Editing a minibinder against a CinA family protein from Vibrio parahaemolyticus

Target sequence: MNDVLLLHKTLLAKELTLSVAESLTSGLLQDMVGANSGASKFFKGGLTAYGLEQKTQILGVEATHAAEVDCVSEQVAREMAIGVRKLFNSSVSIATTGYAEVYEEMNITSPFAYIAISYLDELLVVRIDVESELSRNEVRETVATQAISLLVSHLN

Starting binder, 93 residues: MKITPETDGPNSRPFPALLDVLNADSPEALAEALAAMSPEVRAGAEELLAEEGLTLDDVLAVKADPSDPTAPVRMFVRMYHAELRQARRRARQ

Co-folded model of the target and the binder:
């Protein structure tokens, strides 16, 4: 079974609602979440907070730390997930932030992203390191696909 | 691909050792991860996996089959849930 469809069925069966906050995946994760008919029953909504200011002002991400880490850290992902869950009043939230390609000037030699899931009293954050041979869009797709799989697995 | 939990993880040697196996990206890294397991760590890892009805062979099978790129994340979550259940049992004692 396709993980997007499994997520959809899981959320409905458990009567859970979902919100999404994205940076590097910039709408791709939300698109996957909303792909199947009836998504309005669980999907409260989501947003892309691409800039520092949007993360701090909309999601309540702590500004000093976020500026120091170029918005890419376990703490930023955690705060994005907490913030979007509150903003949309959902049972569950998921957030992504990371680097979709190499940035040598910042010593980023391979893509990676943090994925955070807030559910009940648990906050699961993982870092996914991705092969540098993949294109920017392939990295974004990989992170979004892994985020869906992480989420549906965590809920089951 | 490498999956690293970013929580105050247990200092339990079985769960980190299983993560090293799951994250190994070469035959050499896999051999090193397996060799690093003492008999005690190995036994604890099998006990942890048994919480999910799994064995170390199931983890190795995920490594051997690249056709499902999300299988490692799914295995990680099963291992993570087993670790949480064991931690909750210890806290109740």
């Amino acid at each position: 079974m396709n993980d997007v469809l499994l997520l959809h069925k899981t959320l409905l069966a458990k009567e859970l609602t979902l919100s999404v906050a994205e940076s590097l995946t910039s709408g791709l994760l939300q698109d996957m979440v909303g792909a199947n008919s009836g998504a309005s029953k669980f999907f409260k909504g989501g947003l892309t907070a691409y800039g520092l200011e949007q993360k701090t002002q909309i999601l309540g991400v702590e500004a000093t730390h976020a500026a120091e880490v170029d918005c890419v850290s376990e703490q930023v992902a955690r705060e994005m997930a907490i913030g979007v869950r509150k903003l949309f009043n959902s049972s569950v939230s998921i957030a992504t932030t990371g680097y979709a390609e190499v940035y040598e000037e910042m010593n980023i030699t391979s893509p990676f992203a943090y994925i955070a899931i807030s559910y009940l009293d648990e906050l699961l954050v993982v870092r996914i390191d991705v092969e540098s041979e993949l294109s920017r869009n392939e990295v974004r797709e990989t992170v979004a696909t892994q985020a869906i799989s992480l989420l549906v697995s965590h809920l089951n | 691909m490498k999956i690293t939990p970013e929580t105050d993880g247990p200092n339990s040697r079985p769960f980190p050792a299983l993560l090293d196996v799951l994250n190994a990206d070469s035959p050499e890294a896999l051999a090193e991860a397996l060799a690093a397991m003492s008999p005690e760590v190995r036994a604890g890892a099998e006990e942890l996996l048994a919480e999910e009805g799994l064995t170390l062979d199931d983890v190795l099978a995920v490594k051997a089959d690249p056709s499902d790129p999300t299988a490692p994340v799914r295995m990680f979550v099963r291992m993570y849930h087993a670790e949480l259940r064991q931690a909750r049992r210890r806290a109740r004692q």

The site spans a target strand, including Leu124 to Asp129, and a helix carrying Gln146, Ser149, Leu150, Ser153 and His154. The binder's N-terminus pairs with the strand through backbone hydrogen bonds, while its fifth helix lies against both elements. All structures and outcomes here are computed predictions, with no assay behind them. Each step edits the template, meaning the best design so far, and is compared with it.

1. Binder Ile3, which rests against target Val126 and Ile128, changes to Lys. Ile3 to Lys greatly weakens predicted binding. No reliable bound arrangement emerges, probably because a charged group suits this hydrophobic patch poorly. The edit is dropped.

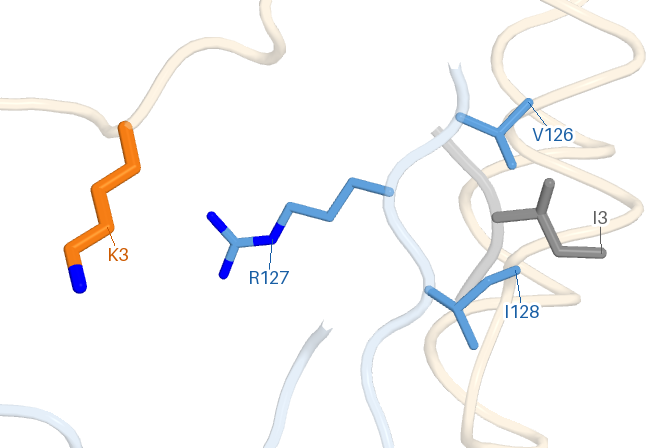
Ile3 to Lys overlaid on the template's pose, with the old side chain gray, the new one orange, and target Val126, Arg127 and Ile128 blue. These views use one predicted model apiece and draw its polar contacts as dashes; the text counts only contacts that most of the models share.

2. Binder Val73, in the fifth helix against target Ser149 and Leu150, changes to His. In this variant, the binder's modelled hold is much weaker. Its placement becomes uncertain, suggesting that the ring is too large or too polar for this spot. Val73 stays.

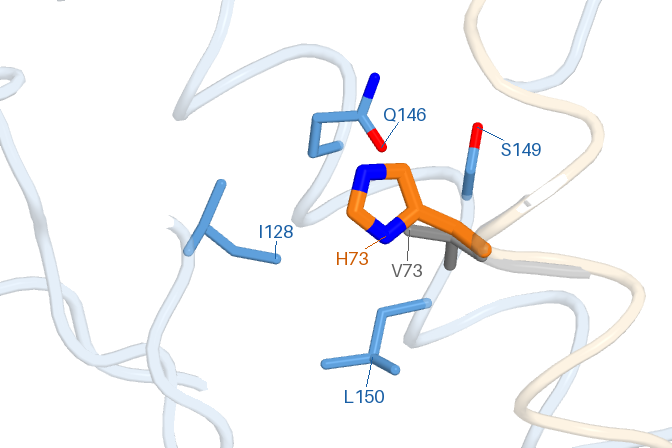
Val73 to His overlaid on the template's pose, near target Gln146, Ser149 and Leu150.

3. Ile3 to Gln revisits the binder's contact with target Val126 and Ile128. It yields a binder expected to grip far less firmly than the template. The complex is poorly defined even with a neutral replacement, so lost hydrophobic packing could explain both Gln and Lys. Ile3 stays.

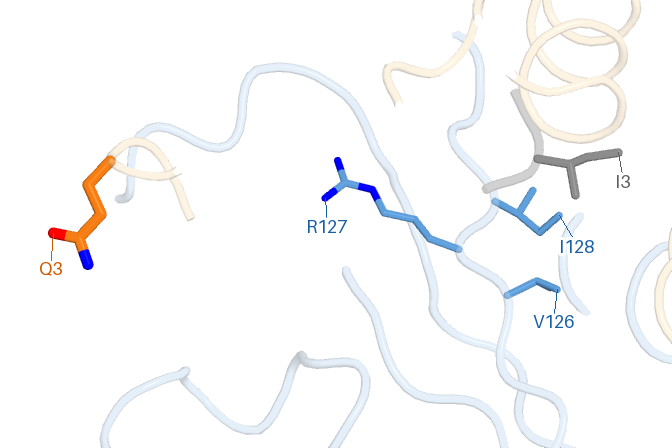
Ile3 to Gln overlaid on the template's pose, near target Val126, Arg127 and Ile128.

4. Binder Val77, in the fifth helix against target Ser153, changes to Gln. Our model suggests that this severely hinders recognition of the target. The binder cannot be placed with confidence, perhaps because a longer side chain does not fit where the helices meet. The edit is dropped.

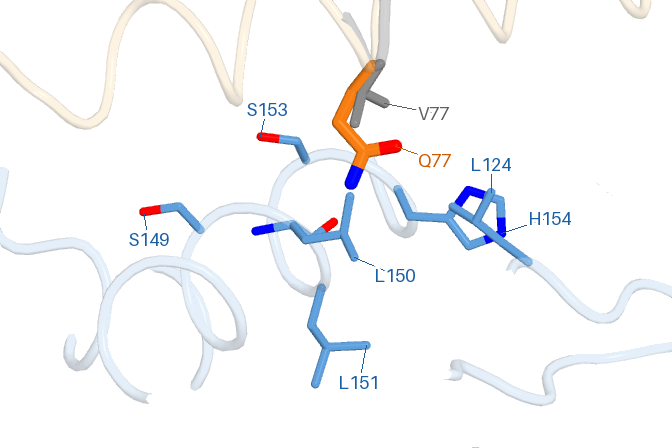
Val77 to Gln overlaid on the template's pose, near target Leu150, Ser153 and His154.

5. Thr4, in the binder's strand, shares a backbone hydrogen bond with target Arg127. Thr4 to Arg leaves predicted binding about unchanged. Arg4 keeps that bond and forms a salt bridge with target Asp129, but also lies against the positive Arg127. Attraction and repulsion may roughly cancel. The template keeps Thr4.

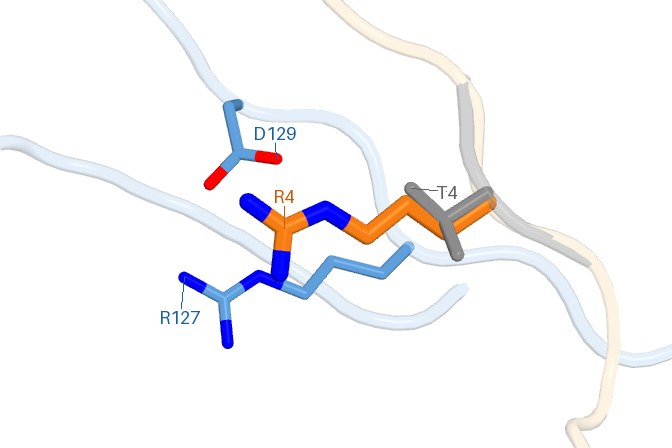
Thr4 to Arg, with target Arg127 and Asp129.

6. Binder Thr70, in the fifth helix against target Ser149, changes to Phe. In this variant, the computed hold on the target is weaker. The ring touches target Thr145 and Gln146 as well as Ser149, and binder Arg74 gains a salt bridge with target Asp3. The added contacts do not explain the loss, though an aromatic ring may be a poor match for these polar neighbours. Thr70 stays.

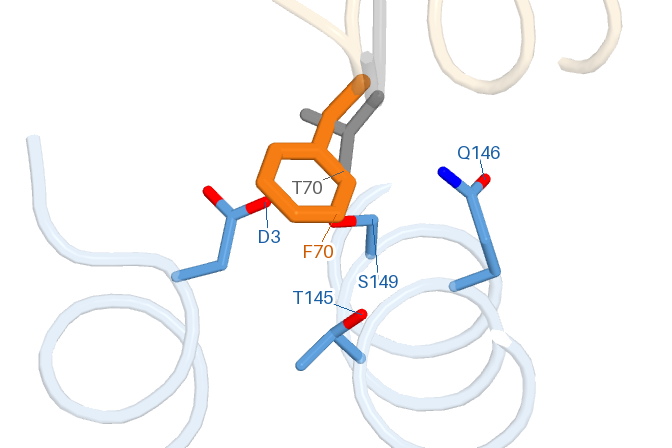
Thr70 to Phe, with target Asp3, Thr145, Gln146 and Ser149.

7. Glu6, in a binder loop, touches target Glu74, Tyr114 and Val125, and bonds backbone to backbone with Val125. Glu6 to Met yields a binder predicted to grip more firmly than the template. Met6 keeps these contacts and also reaches target Val126 and Arg127. It probably helps by removing a negative charge beside Glu74 and offering a flexible nonpolar surface. Met6 enters the template.

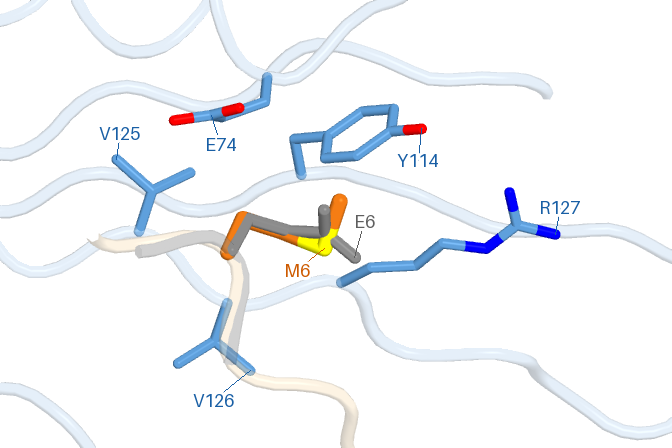
Glu6 to Met, with target Glu74, Tyr114 and Val125 through Arg127.

8. Binder Tyr80, in the fifth helix, leans on target Leu124. Our model suggests that Tyr80 to Phe hinders recognition. The ring still meets Leu124, so the contacts leave the loss unexplained. The missing hydroxyl may suit a partly exposed position. Tyr80 stays.

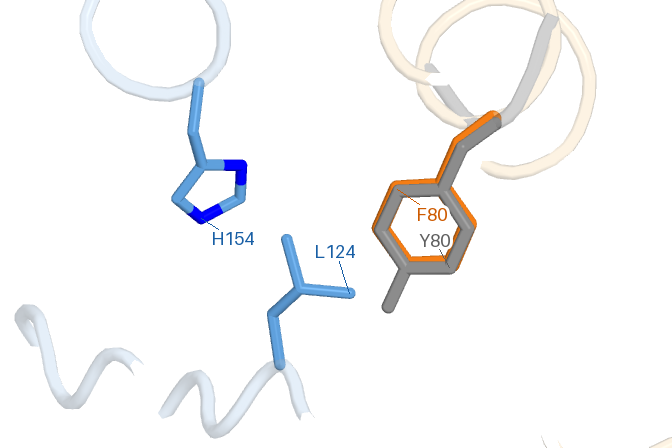
Tyr80 to Phe, with target Leu124 and His154.

9. Val77 to Phe puts a ring where the binder meets target Ser153. The edit sharply weakens predicted binding, and no dependable pose remains. Since polar Gln and nonpolar Phe fare alike, size is the likelier constraint. The edit is dropped.

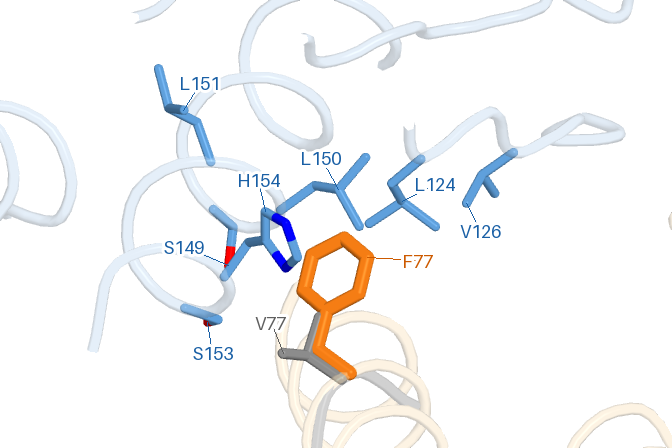
Val77 to Phe overlaid on the template's pose, near target Leu124, Leu150, Ser153 and His154.

10. Tyr80 to Gln replaces the binder ring that lies on target Leu124. In this variant, the modelled hold is much weaker. Gln80 only grazes Leu124, and binder His81 loses a hydrogen bond to target His154. Given the smaller loss with Phe, the ring seems to supply packing and may steady its neighbour. Tyr80 stays.

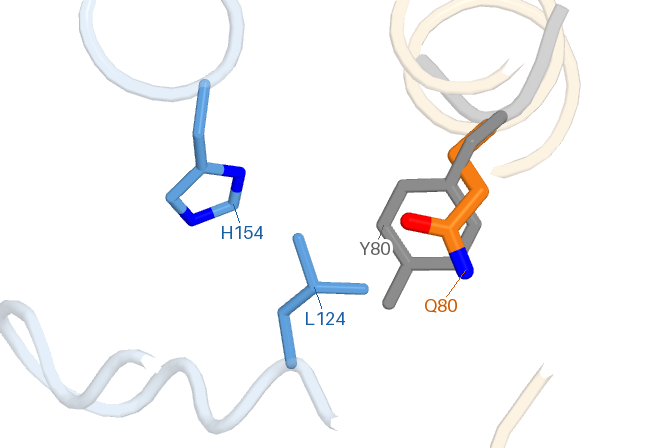
Tyr80 to Gln, with target Leu124 and His154.

11. Met1, at the binder's tip, lies against target Ile128 and Gln146 and makes a backbone hydrogen bond to target Glu131. Met1 to Asn yields a binder expected to grip less firmly. Asn1 merely brushes these and nearby residues, although binder Phe76 gains contact with target Leu124. A short amide probably cannot cover Ile128 as methionine does. Met1 stays.

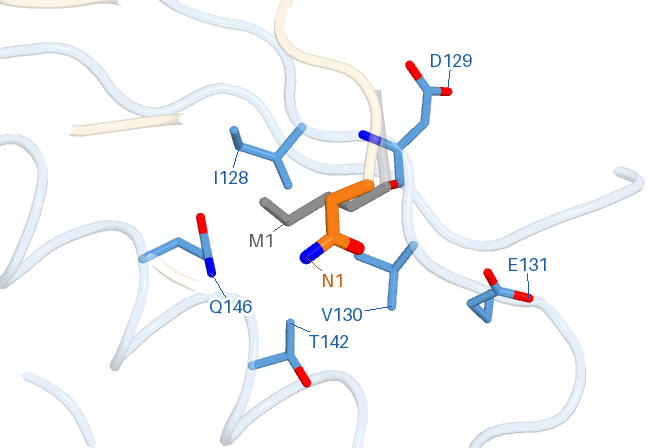
Met1 to Asn, with target Ile128, Glu131, Thr142 and Gln146.

12. Binder Thr4, paired through its backbone with target Arg127, changes to Gln. Our model suggests that this hinders recognition. The bond persists, but binder Met6 loses touch with target Val126 and Arg127, while binder Phe76 and Tyr80 pick up target Leu124 and His154, respectively. Threonine's branching may favor the strand shape, a benefit that Arg could replace with its new contacts and Gln cannot. The edit is dropped.

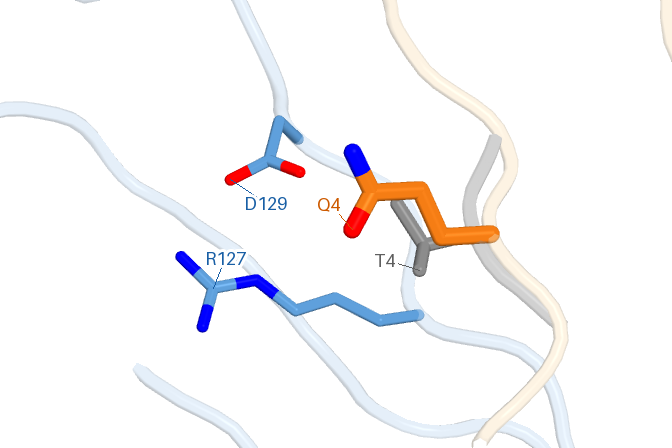
Thr4 to Gln, with target Arg127 and Asp129.

13. Lys2, in the binder's strand, shares a backbone hydrogen bond with target Asp129. Lys2 to Met weakens computed binding. The bond survives, so the contacts offer no explanation, though lysine may be attracted at a distance to acidic target Asp129 and Glu131. Lys2 stays.

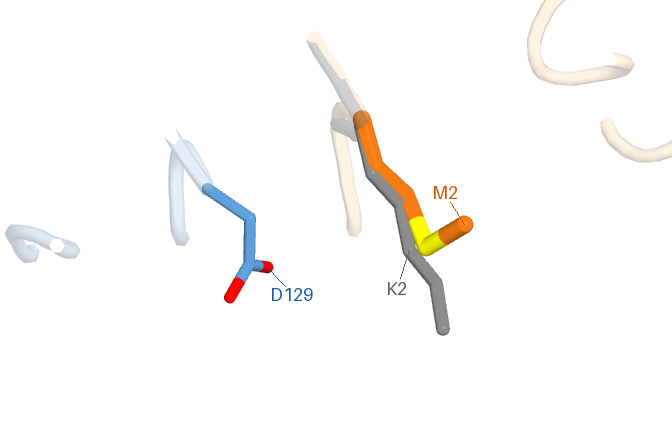
Lys2 to Met, with target Asp129.

14. Binder His81, in the fifth helix, presses against target His154 and hydrogen bonds to it. In the His81 to Ala variant, the predicted hold is far weaker. Ala81 makes no lasting contact with the target, presumably because a methyl group can neither span the gap nor form the bond. His81 stays.

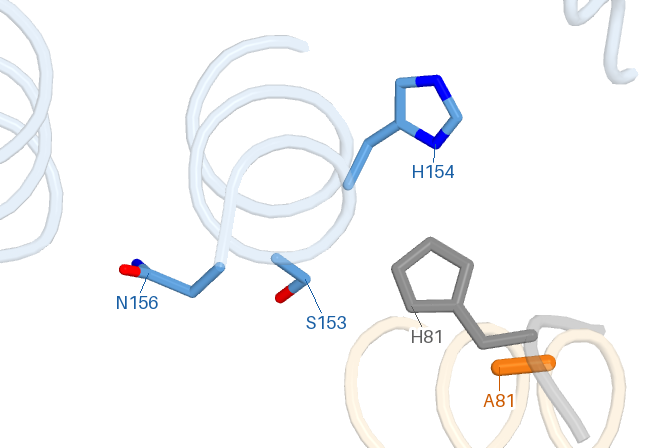
His81 to Ala, with target Ser153, His154 and Asn156.

15. Arg13, in the binder's first helix, has no persistent target contact. Arg13 to Glu yields a binder predicted to grip more firmly than the template. Glu13 also stays clear of the target, while binder Val73 gains contact with target Gln146. Any effect is probably indirect, perhaps through the binder's own charge balance or helix stability. Glu13 joins Met6 in the template.

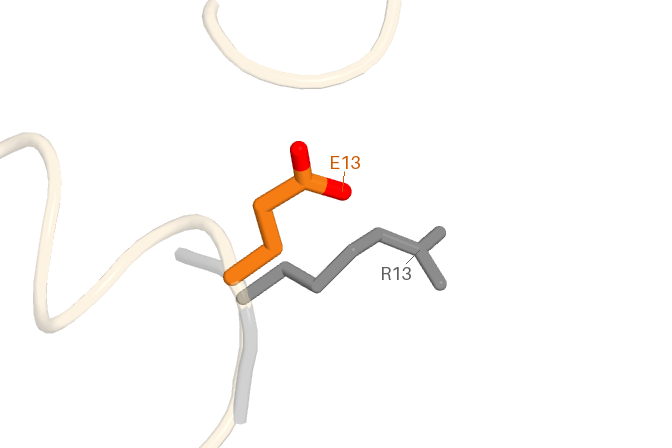
Arg13 to Glu, with no target residue close enough to draw.

16. Binder Pro16, also in the first helix and off the interface, changes to Gln. Our model suggests that this enhances recognition. Gln16 forms no stable target contact, and binder Val73 loses its contact with target Gln146, so the interface does not explain the gain. Replacing proline restores a backbone NH, which may steady the helix. Gln16 is carried forward.

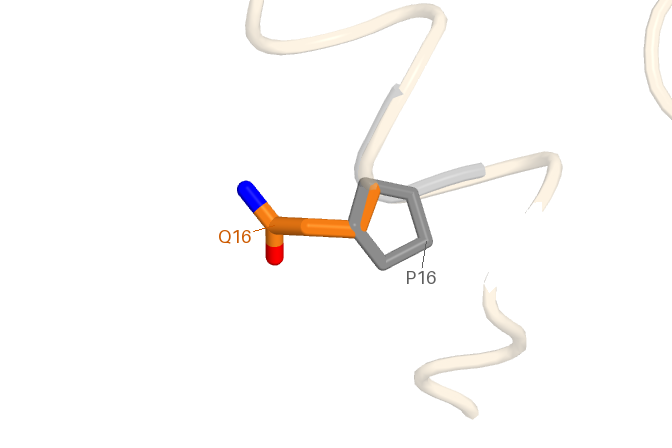
Pro16 to Gln, with no target residue close enough to draw.

17. Binder Val73, against target Ser149 and Leu150, changes to the similarly sized Asn. The edit greatly weakens predicted binding. Asn73 still touches Leu150 and hydrogen bonds to target Gln146, but that bond probably does not repay the cost of burying an amide. Together with His, this points to a need for a nonpolar side chain. Val73 stays.

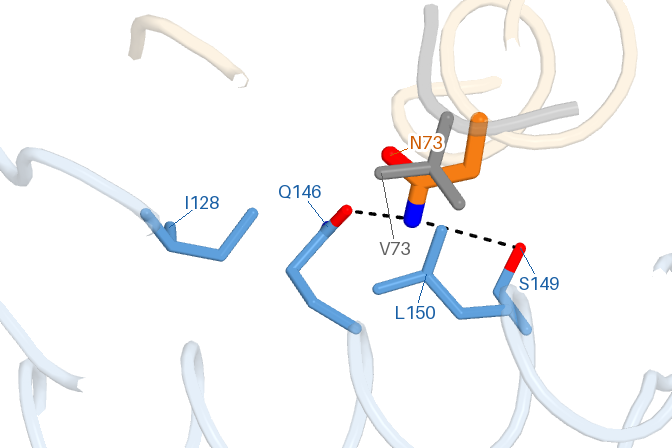
Val73 to Asn, with target Ile128, Gln146, Ser149 and Leu150.

The best design carries Glu6 to Met, Arg13 to Glu and Pro16 to Gln. Its complex is confidently modelled, and its predicted binding is far better than the starting design's.

Final binder: MKITPMTDGPNSEPFQALLDVLNADSPEALAEALAAMSPEVRAGAEELLAEEGLTLDDVLAVKADPSDPTAPVRMFVRMYHAELRQARRRARQ

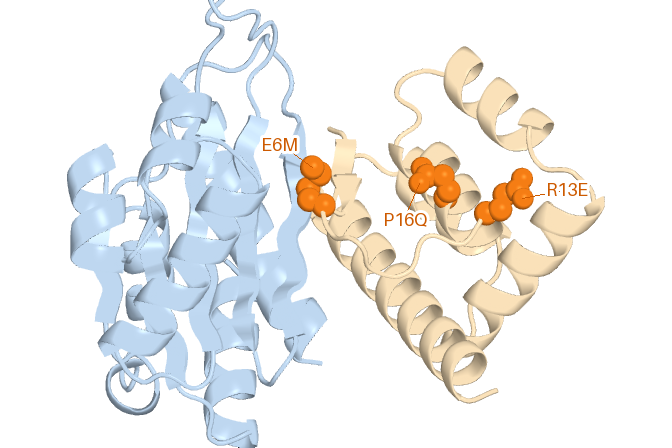
The whole final complex, with the target pale blue, the binder pale orange and the side chains that differ from the start as orange spheres.

Along the target strand, the predictions favor backbone pairing through binder Lys2, Thr4 and Met6, with hydrophobic Met1 and Ile3 covering target Ile128. Beside target Glu74, they prefer Met to another acid. Side chains matter even at the backbone contacts: Lys does better than Met at binder position 2, and Thr or Arg better than Gln at position 4.

On the binder's fifth helix, they favor Thr over bulky Phe at 70, compact nonpolar valines at 73 and 77, Tyr80 against target Leu124, and His81 bonded to target His154. Binder Phe76 on target Val126 and Leu150, and binder Arg88 paired with target Glu122, also form part of the interface but remain untested. Off the interface, Glu13 and Gln16 are preferred in the binder's first helix. The predictions argue most strongly against polar replacements at binder positions 3 and 73, larger side chains at 77, and removal of the rings at 80 and 81.